# Reading a minibinder's interface with an immunity protein 30 domain

The target is an Immunity protein 30 domain-containing protein from Eubacteriales.

Target sequence: MIWKDAVFQALDAQKLFEDDAHRSRFKELTDCYAGASFFTKGLCKCMYLSCWDDEHFLIMLDMLNQLSLKANMNLDDMHENGELMAEEKTDYENHVMRLSCAFLMNQPFEKESLPEDLEPEGRYIIDRALEAAAVIDHVNGVENTPS

Starting minibinder: SKERIKELKEEIAETEAKIAVVAAEIDVVNAIFEDLIEALEEAGDDKKKRKEVIAALDKVIPVAAKLILYFYYLYRKKKAKKEELRALEEALS

Modelled complex:
């Protein structure tokens, strides 16, 4: 069993996919990486959250675009289309971006940094993403386990 | 409806062209990543060189992630447009 399949099985066994669509998007997206050398645990955590729905997918793309511009490896096209260029982010969207950056860069995320009055739906999504991230971290010792 | 079919065919072709460009960009980034992994192994226990290579890897990872997610976004758009096209062509037959 290779690592990406072990992760999928672990997430599914712990009922961490919100619905069949979330599960299907995650499976399809992670299958696109078959043979890619740059697949990391951090990226996998980002994929779980980005596949939650279209809103979170677009937040993730915007975060990655901003990081890519800072890295000066501007393999551009999303800026030119304006599809992810937008209006000022809401407080929730900023929290999701901070979480996503922490995931991608394999840094801890301080759950206590979230406001006490965060809307319950938003807190639920972030809590589920943190739970999934912990599962991903604990899938080890199989073929193609990323560093 | 006949005009919408023509629109969809053009939109699908445009999306496919974008997918091809992104796939080529992914290949380039993957080659850069592989070169950096090789450089990391060549550095061995040289802490200064390892730190430099790791910093470079940290810059490549967001680019790779962006391209993969954008590739999947385009894939889903194309799939949705092909489904609409199929439905319209069936309705006209």
């Amino acid at each position: 069993m290779i690592w990406k399949d072990a992760v999928f099985q672990a997430l599914d066994a712990q009922k961490l996919f919100e619905d069949d669509a979330h599960r299907s998007r995650f499976k399809e997206l992670t299958d696109c990486y078959a043979g890619a050398s740059f697949f990391t645990k951090g990226l996998c955590k980002c994929m779980y959250l980005s596949c939650w729905d279209d809103e979170h997918f677009l937040i993730m793309l915007d975060m990655l675009n901003q990081l890519s511009l800072k890295a000066n490896m501007n393999l551009d096209d999303m800026h030119e289309n304006g599809e992810l260029m937008a209006e000022e982010k809401t407080d929730y969207e900023n929290h999701v971006m901070r979480l996503s950056c922490a995931f991608l860069m394999n840094q801890p995320f301080e759950k206590e940094s979230l406001p006490e009055d965060l809307e319950p739906e938003g807190r639920y999504i972030i809590d589920r993403a943190l739970e999934a991230a912990a599962v991903i971290d604990h899938v080890n010792g199989v073929e193609n386990t990323p560093s | 409806s006949k005009e919408r079919i023509k629109e969809l065919k053009e939109e699908i072709a445009e999306t496919e062209a974008k997918i091809a460009v992104v796939a080529a960009e992914i290949d380039v980034v993957n080659a850069i990543f592989e070169d950096l992994i090789e450089a990391l192994e060549e550095a061995g226990d040289d802490k200064k060189k390892r730190k430099e290579v790791i910093a470079a890897l940290d810059k490549v990872i967001p680019v790779a992630a962006k391209l993969i997610l954008y590739f999947y976004y385009l894939y889903r758009k194309k799939k949705a447009k092909k489904e609409e096209l199929r439905a319209l062509e069936e309705a006209l037959s």

Every structure and binding effect described here is computed; none is measured.

## The two binder helices

Q: How would I26N, F33H and R76Y change the binder's interaction with the target?

A: They are predicted to weaken it greatly. Originally, binder I26 and F33 rest against target F38, while binder R76 forms a salt bridge with target D54. The variant has no reliable pose, so its contacts are unknown. The baseline, our best design so far, changes only when a step beats it.

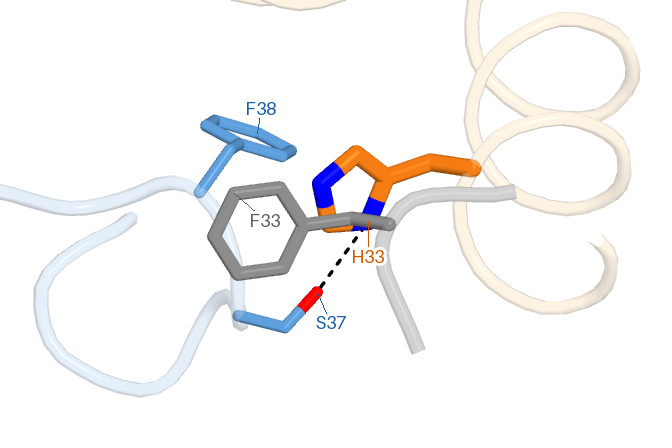
F33H beside target S37 and F38, with the old side chain gray, the new one orange and target residues blue. Here and below, any dashes link polar atoms that lie close in one sampled model; only those that persist from model to model count as bonds in the text.

Q: Would you expect Y72F and Y75D to destabilise the complex?

A: Yes, the predicted loss is large. Phenylalanine lacks the hydroxyl that binder Y72 uses to hydrogen-bond to target E28. Binder D75 also puts a negative charge near that glutamate, so an attraction probably gives way to repulsion.

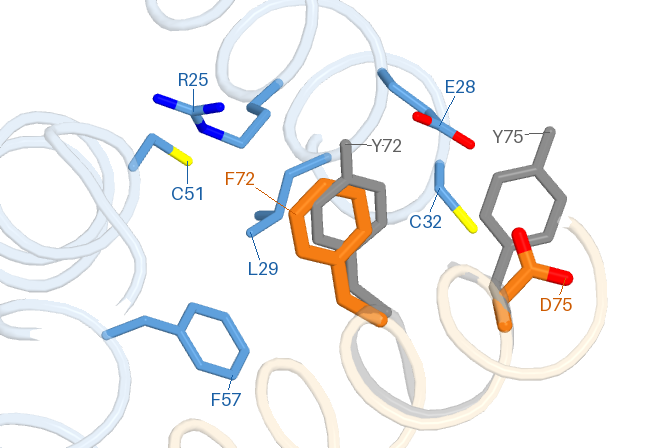
Y72F and Y75D near target R25, E28, L29 and F57.

Q: What happens to affinity with V63L, K66V and Y72F?

A: Predicted affinity falls. Binder V63 sits against target S68, M73 and L75, but leucine only grazes the first two. Binder V66 loses lysine's hydrogen bond to target N65, and binder F72 loses the bond to target E28. Any of these could contribute.

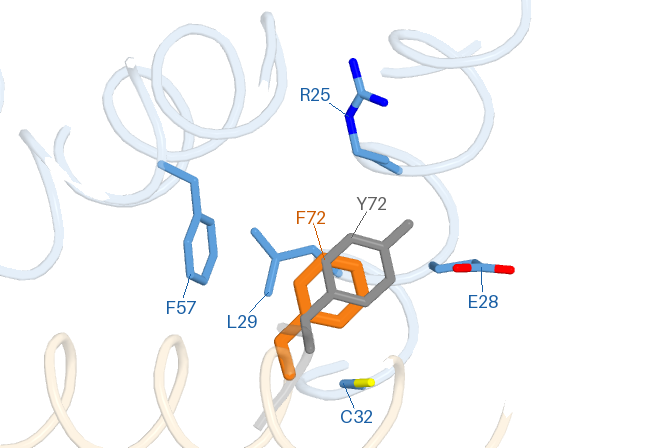
Y72F among target R25, E28, L29 and F57.

Q: How would E34W, V60T and I68Q affect the interaction?

A: They would weaken it, the model suggests. Binder W34 trades a hydrogen bond with target S37 for contact with target N144, and binder T60 lets go of target M73. Binder Q68 reaches target M47 instead of target Y33 and F38, rings that probably suit a nonpolar isoleucine better.

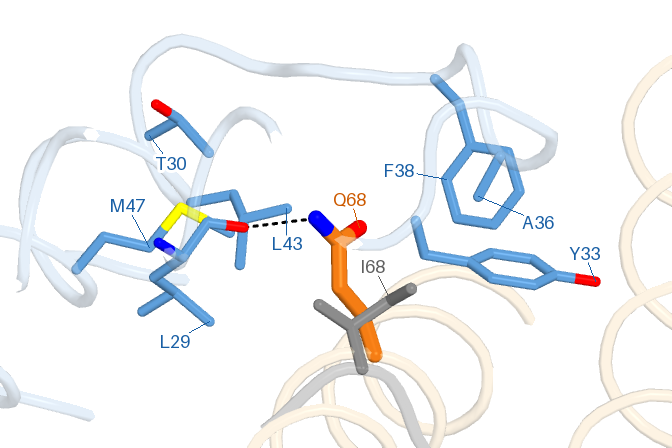
I68Q near target Y33, F38 and M47.

Q: Would you expect K18E and D58G to make the complex less stable?

A: Yes, it is likely destabilised. Direct contacts explain little: binder position 18 has no steady partner either way, and binder D58 only brushes target M105. Glycine may loosen the second helix, where binder V63 and Y70 lose their hold on target M73 and M78, respectively.

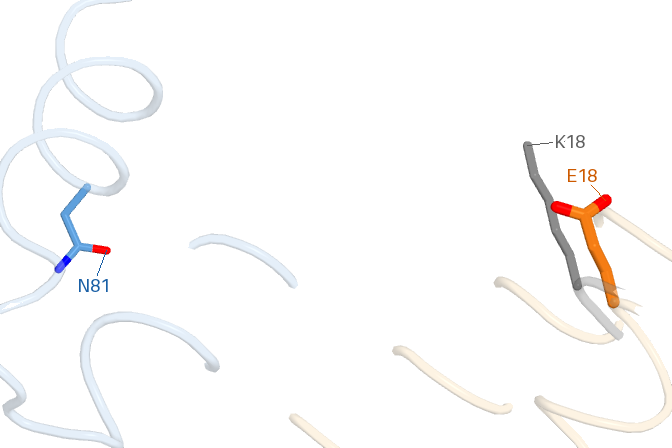
K18E near target N81.

## The length of the second helix

Q: What happens to affinity when P62M, K66I and Y72Q are introduced?

A: Computed affinity falls, and the pose shifts. Binder M62 keeps proline's contact with target L67. Binder I66 finds new nonpolar neighbours but loses the hydrogen bond to target N65, while binder Q72 gives up target R25 and E28. The lost bonds may outweigh the new packing.

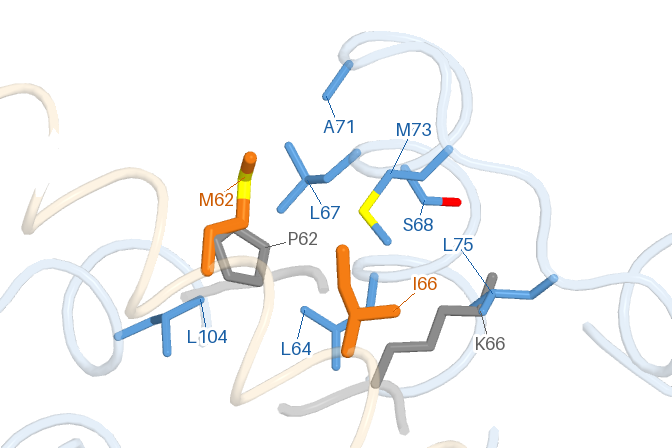
K66I and P62M near target L64, L67, S68 and M73.

Q: How would F33Y and I61Y change the interaction?

A: They are predicted to strengthen it, and both enter the baseline. Binder Y33 keeps the contacts with target S37 and F38. Where binder I61 touches only target L104, tyrosine also hydrogen-bonds to target T40 and the backbone of target L43 and L104. A long ring with a polar tip seems to suit this site, though neither replacement is tested alone.

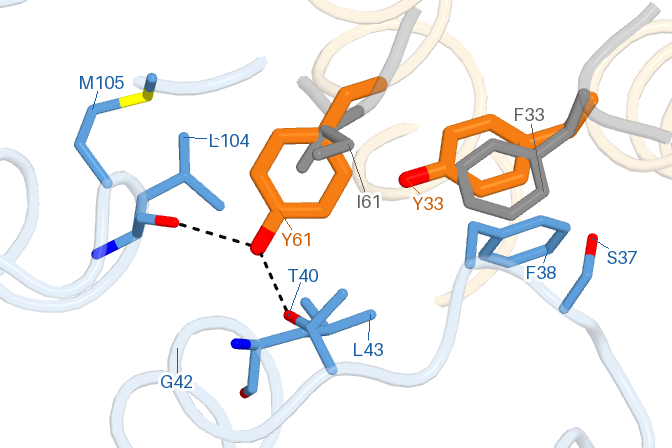
I61Y and F33Y with target S37, F38, T40, L43 and L104.

Q: Would you expect Y61I, A64L and Y72H to destabilise the complex?

A: Yes, severely, in the prediction. Reverting binder position 61 erases its hydrogen bonds, and binder L64 simply keeps alanine's partner, target F38. Binder H72 still bonds to target E28 but loses target R25 and F57, hinting that tyrosine's reach matters too.

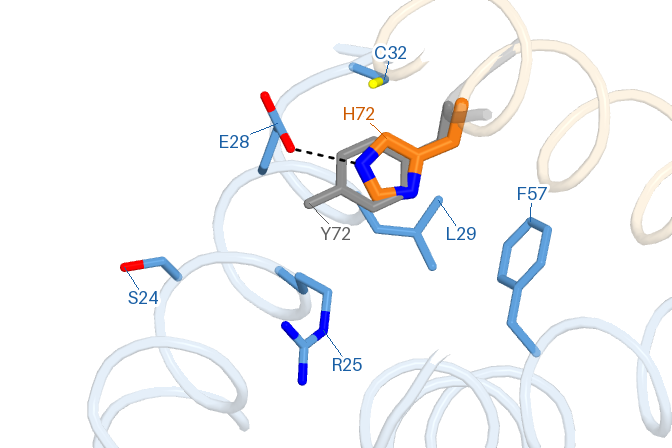
Y72H near target R25, E28, L29 and F57.

Q: What do Y33F, K59Y and Y72F do to affinity?

A: Predicted affinity drops. Binder F33 keeps the same neighbours, and binder Y59 goes beyond lysine's contact with target A71, bonding to the backbone of target A71, N72 and M73. However, binder F72 loses hydrogen bonds to target E28 and the target R25 backbone, a plausible source of the decline.

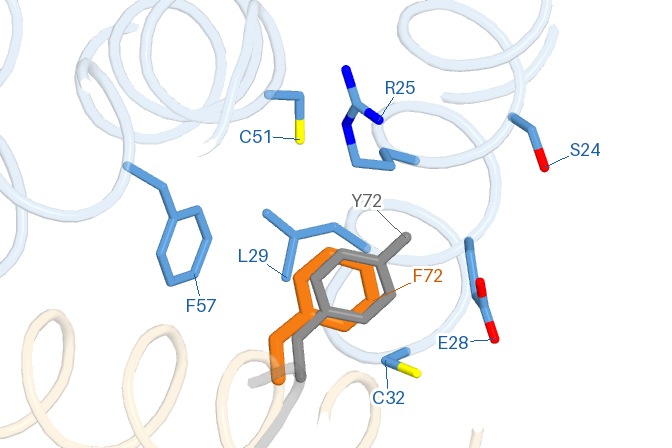
Y72F beside target R25, E28, L29 and F57.

Q: How would Y72D and R76N alter the interaction?

A: The model has it weakening, with a different pose. Binder D72 leaves tyrosine's site around target E28 and bonds to target H79. Binder N76 has no steady partner, so the salt bridge to target D54 is gone. The original residues may help fix the binder's orientation.

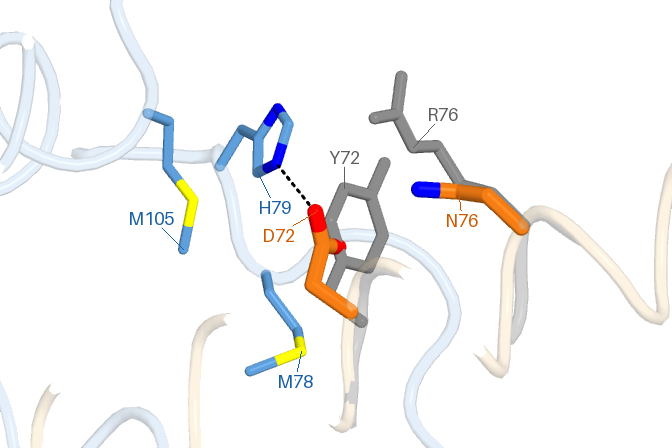
Y72D and R76N near target M78, H79 and M105, with the old binder laid onto the new pose.

## The target's S37–T40 loop and the helices nearby

Q: Would you expect Y33G and Y61E to destabilise the complex?

A: Yes, it is likely less stable. Without a side chain, binder G33 hardly reaches target S37 and F38. Binder E61 retains the hydrogen bond to target T40 and touches target F38, but loses the backbone bonds to target L43 and L104. Glutamate seems an incomplete substitute for tyrosine.

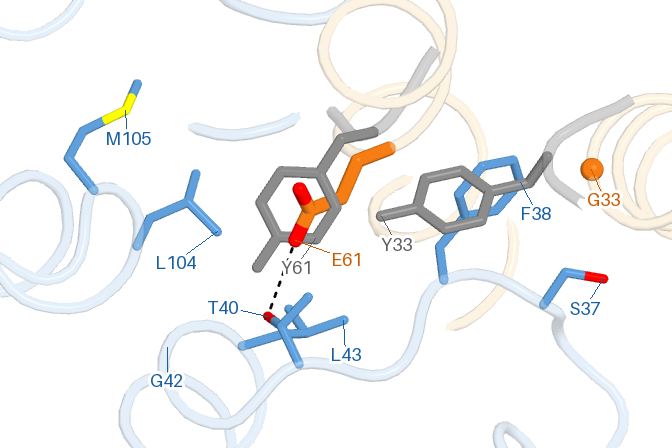
Y61E and Y33G near target S37, F38, T40 and L104.

Q: What happens to affinity with N30M and R76E?

A: Predicted affinity falls sharply. No dependable pose emerges, so only chemistry can suggest why. Methionine cannot reproduce the side-chain hydrogen bonding of binder N30 to target S37, and binder E76 would face target D54 with a like charge.

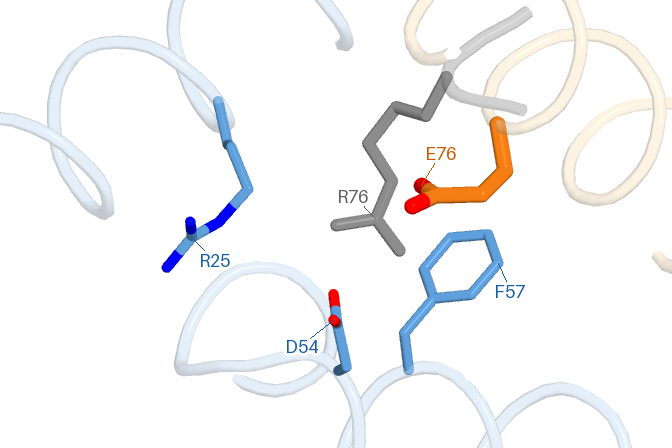
R76E with target R25, D54 and F57.

Q: How would E25Q, K66F and A87E change the interaction?

A: They are predicted to strengthen it, and all join the baseline. Binder Q25 just brushes target L75, and binder position 87 remains out of contact. Binder F66 gives up the hydrogen bond to target N65 but extends its packing to target L61, M78 and N81. A broad ring may cover this surface better than lysine, valine or isoleucine, although its effect is not isolated.

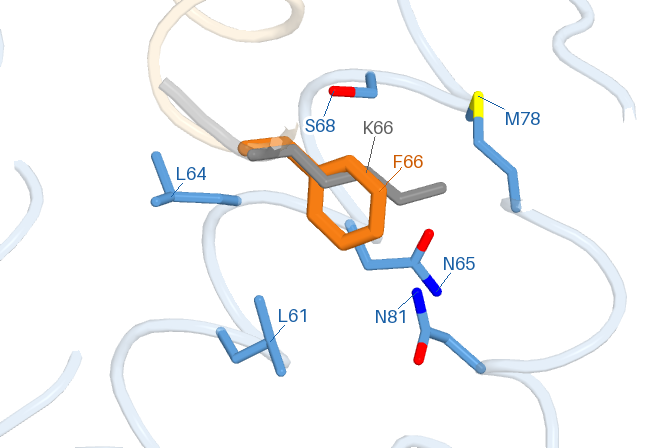
K66F among target L61, L64, N65, M78 and N81.

Q: Would you expect N30D, P62I and A64G to destabilise the complex?

A: No, it is likely stabilised, and the baseline takes all three. Binder D30 keeps asparagine's bonds to target S37 and adds one through its own backbone. Binder I62 still touches target L67. Binder G64 mostly withdraws from target F38, which binder V29 and Y61 now meet. The loop may settle more snugly, and removing proline may favor the helix.

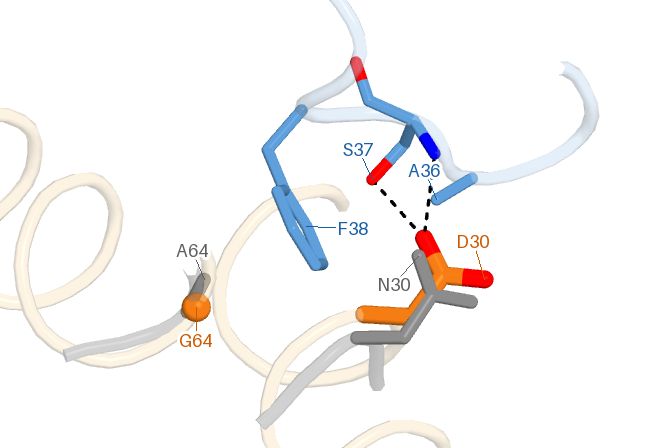
N30D and A64G beside target A36, S37 and F38.

Q: What happens to affinity when Y33E, I62L and R76Y go in?

A: Computed affinity falls steeply, and the pose shifts. Binder E33 hydrogen-bonds to target S37 but abandons the ring contact with target F38. Binder L62 keeps target L67, while binder Y76 loses the salt bridge to target D54. Positions 33 and 76 are the likelier causes.

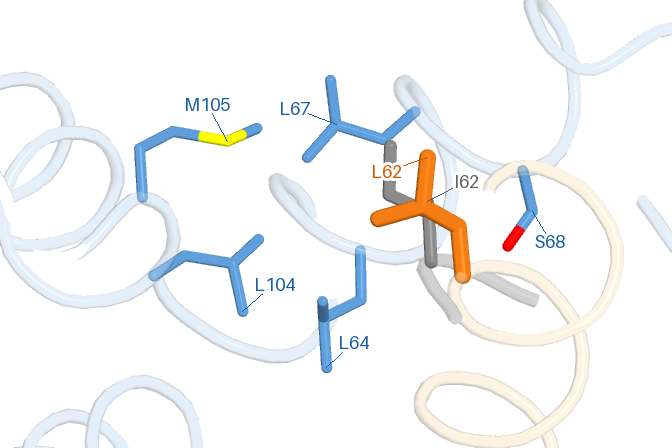
I62L near target L64, L67, S68 and L104.

## Binder position 30 and the aromatic core

Q: How would D30N, Y33F and Y72I change the interaction?

A: They are expected to weaken it. Binder N30 loses the bond from its backbone to target S37, while binder F33 keeps its neighbours. Binder I72 touches target L29, C32 and F57 but not target R25 or E28, and binder R76 switches from target D54 to E28. Nonpolar contact alone seems insufficient at position 72.

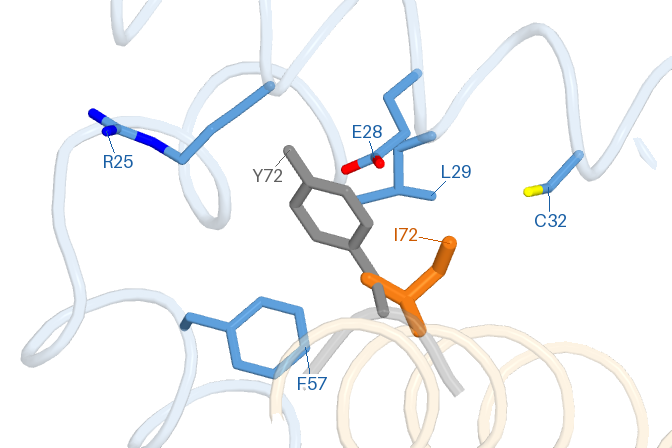
Y72I near target E28, L29, C32 and F57.

Q: Would you expect D30R and Y73T to destabilise the complex?

A: Yes, the modelled loss is large. Binder R30 merely skims the loop, losing aspartate's hydrogen bonds to target S37. Binder T73 keeps target F57 but drops target L58 and L61, probably because it is too short to span them as tyrosine does.

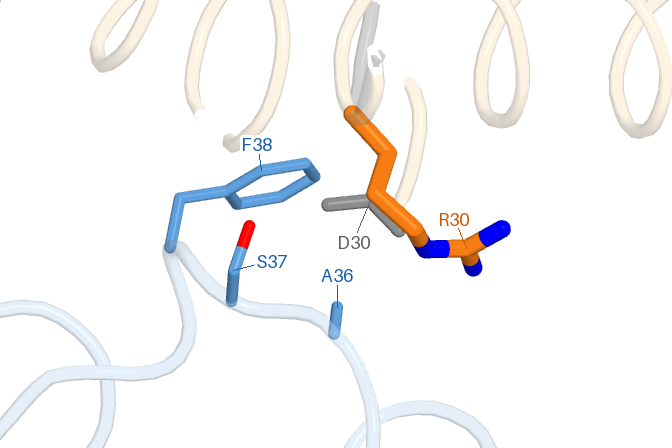
D30R beside target A36, S37 and F38.

Q: What happens to affinity with I26V, F71M and Y72K?

A: Predicted affinity plunges, and the binder adopts another pose. Binder V26 and M71 both lose contact with target Y33. Binder K72 only grazes target C32; although lysine could in principle pair with target E28, it does not replace tyrosine's bond there.

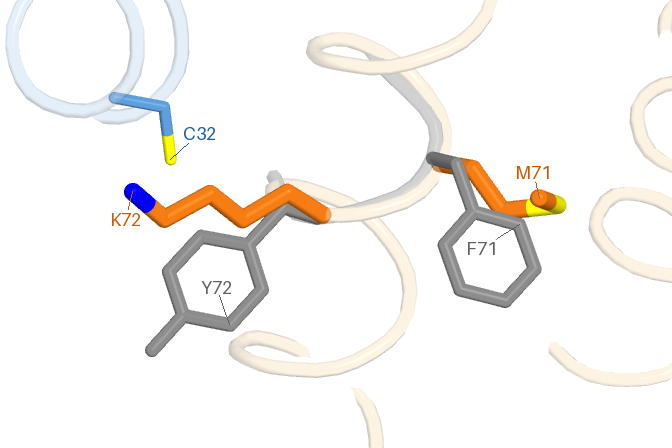
Y72K and F71M near target C32, with the old binder laid onto the new pose.

Q: How would Y33F, D58E and F66P affect the interaction?

A: They are predicted to weaken it substantially. Binder F33 and E58 keep their predecessors' partners. Binder P66 retains only target L64, losing target L61, N65 and H79. Proline is the likeliest cause, since it removes the aromatic surface and can distort a helix.

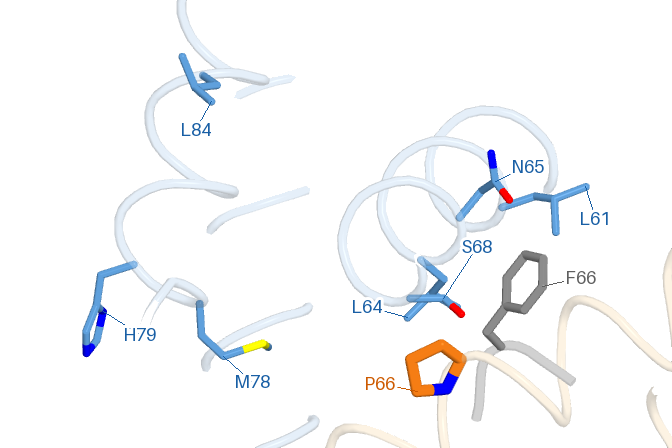
F66P near target L61, L64, N65 and H79.

## What this target wants from a binder

The best design carries E25Q, N30D, F33Y, I61Y, P62I, A64G, K66F and A87E. Its interface is confidently modelled, and it is predicted to bind far better than the start.

Final minibinder: SKERIKELKEEIAETEAKIAVVAAQIDVVDAIYEDLIEALEEAGDDKKKRKEVIAALDKVYIVGAFLILYFYYLYRKKKAKKEELRELEEALS

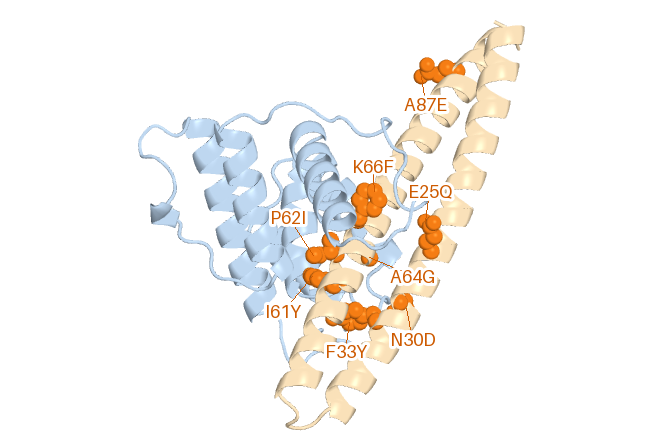
The final complex, with the target pale blue, the binder pale orange and side chains that differ from the start as orange spheres.

Because replacements come in groups, advice on single positions is inferred. The predictions favor an aromatic second helix anchored by tyrosines. Binder Y61 bonds to target T40 and the nearby backbone, while binder Y72 lies against target L29 and F57 and bonds to target E28. Every variant that replaces Y72 fares worse. Between them, binder F66 covers target L61 and L64, and farther along, binder Y73 spans target F57, L58 and L61.

At the target's S37–F38 loop, the predictions favor a short hydrogen-bonding residue at binder position 30, aspartate in the best design, and a ring at 33. Nonpolar binder I26, I68 and F71 suit target Y33, and positive binder R76 complements target D54.

They disfavor acidic binder residues facing target E28 or D54, long side chains at position 30, proline at 66, and trading the interface's rings for small or charged residues.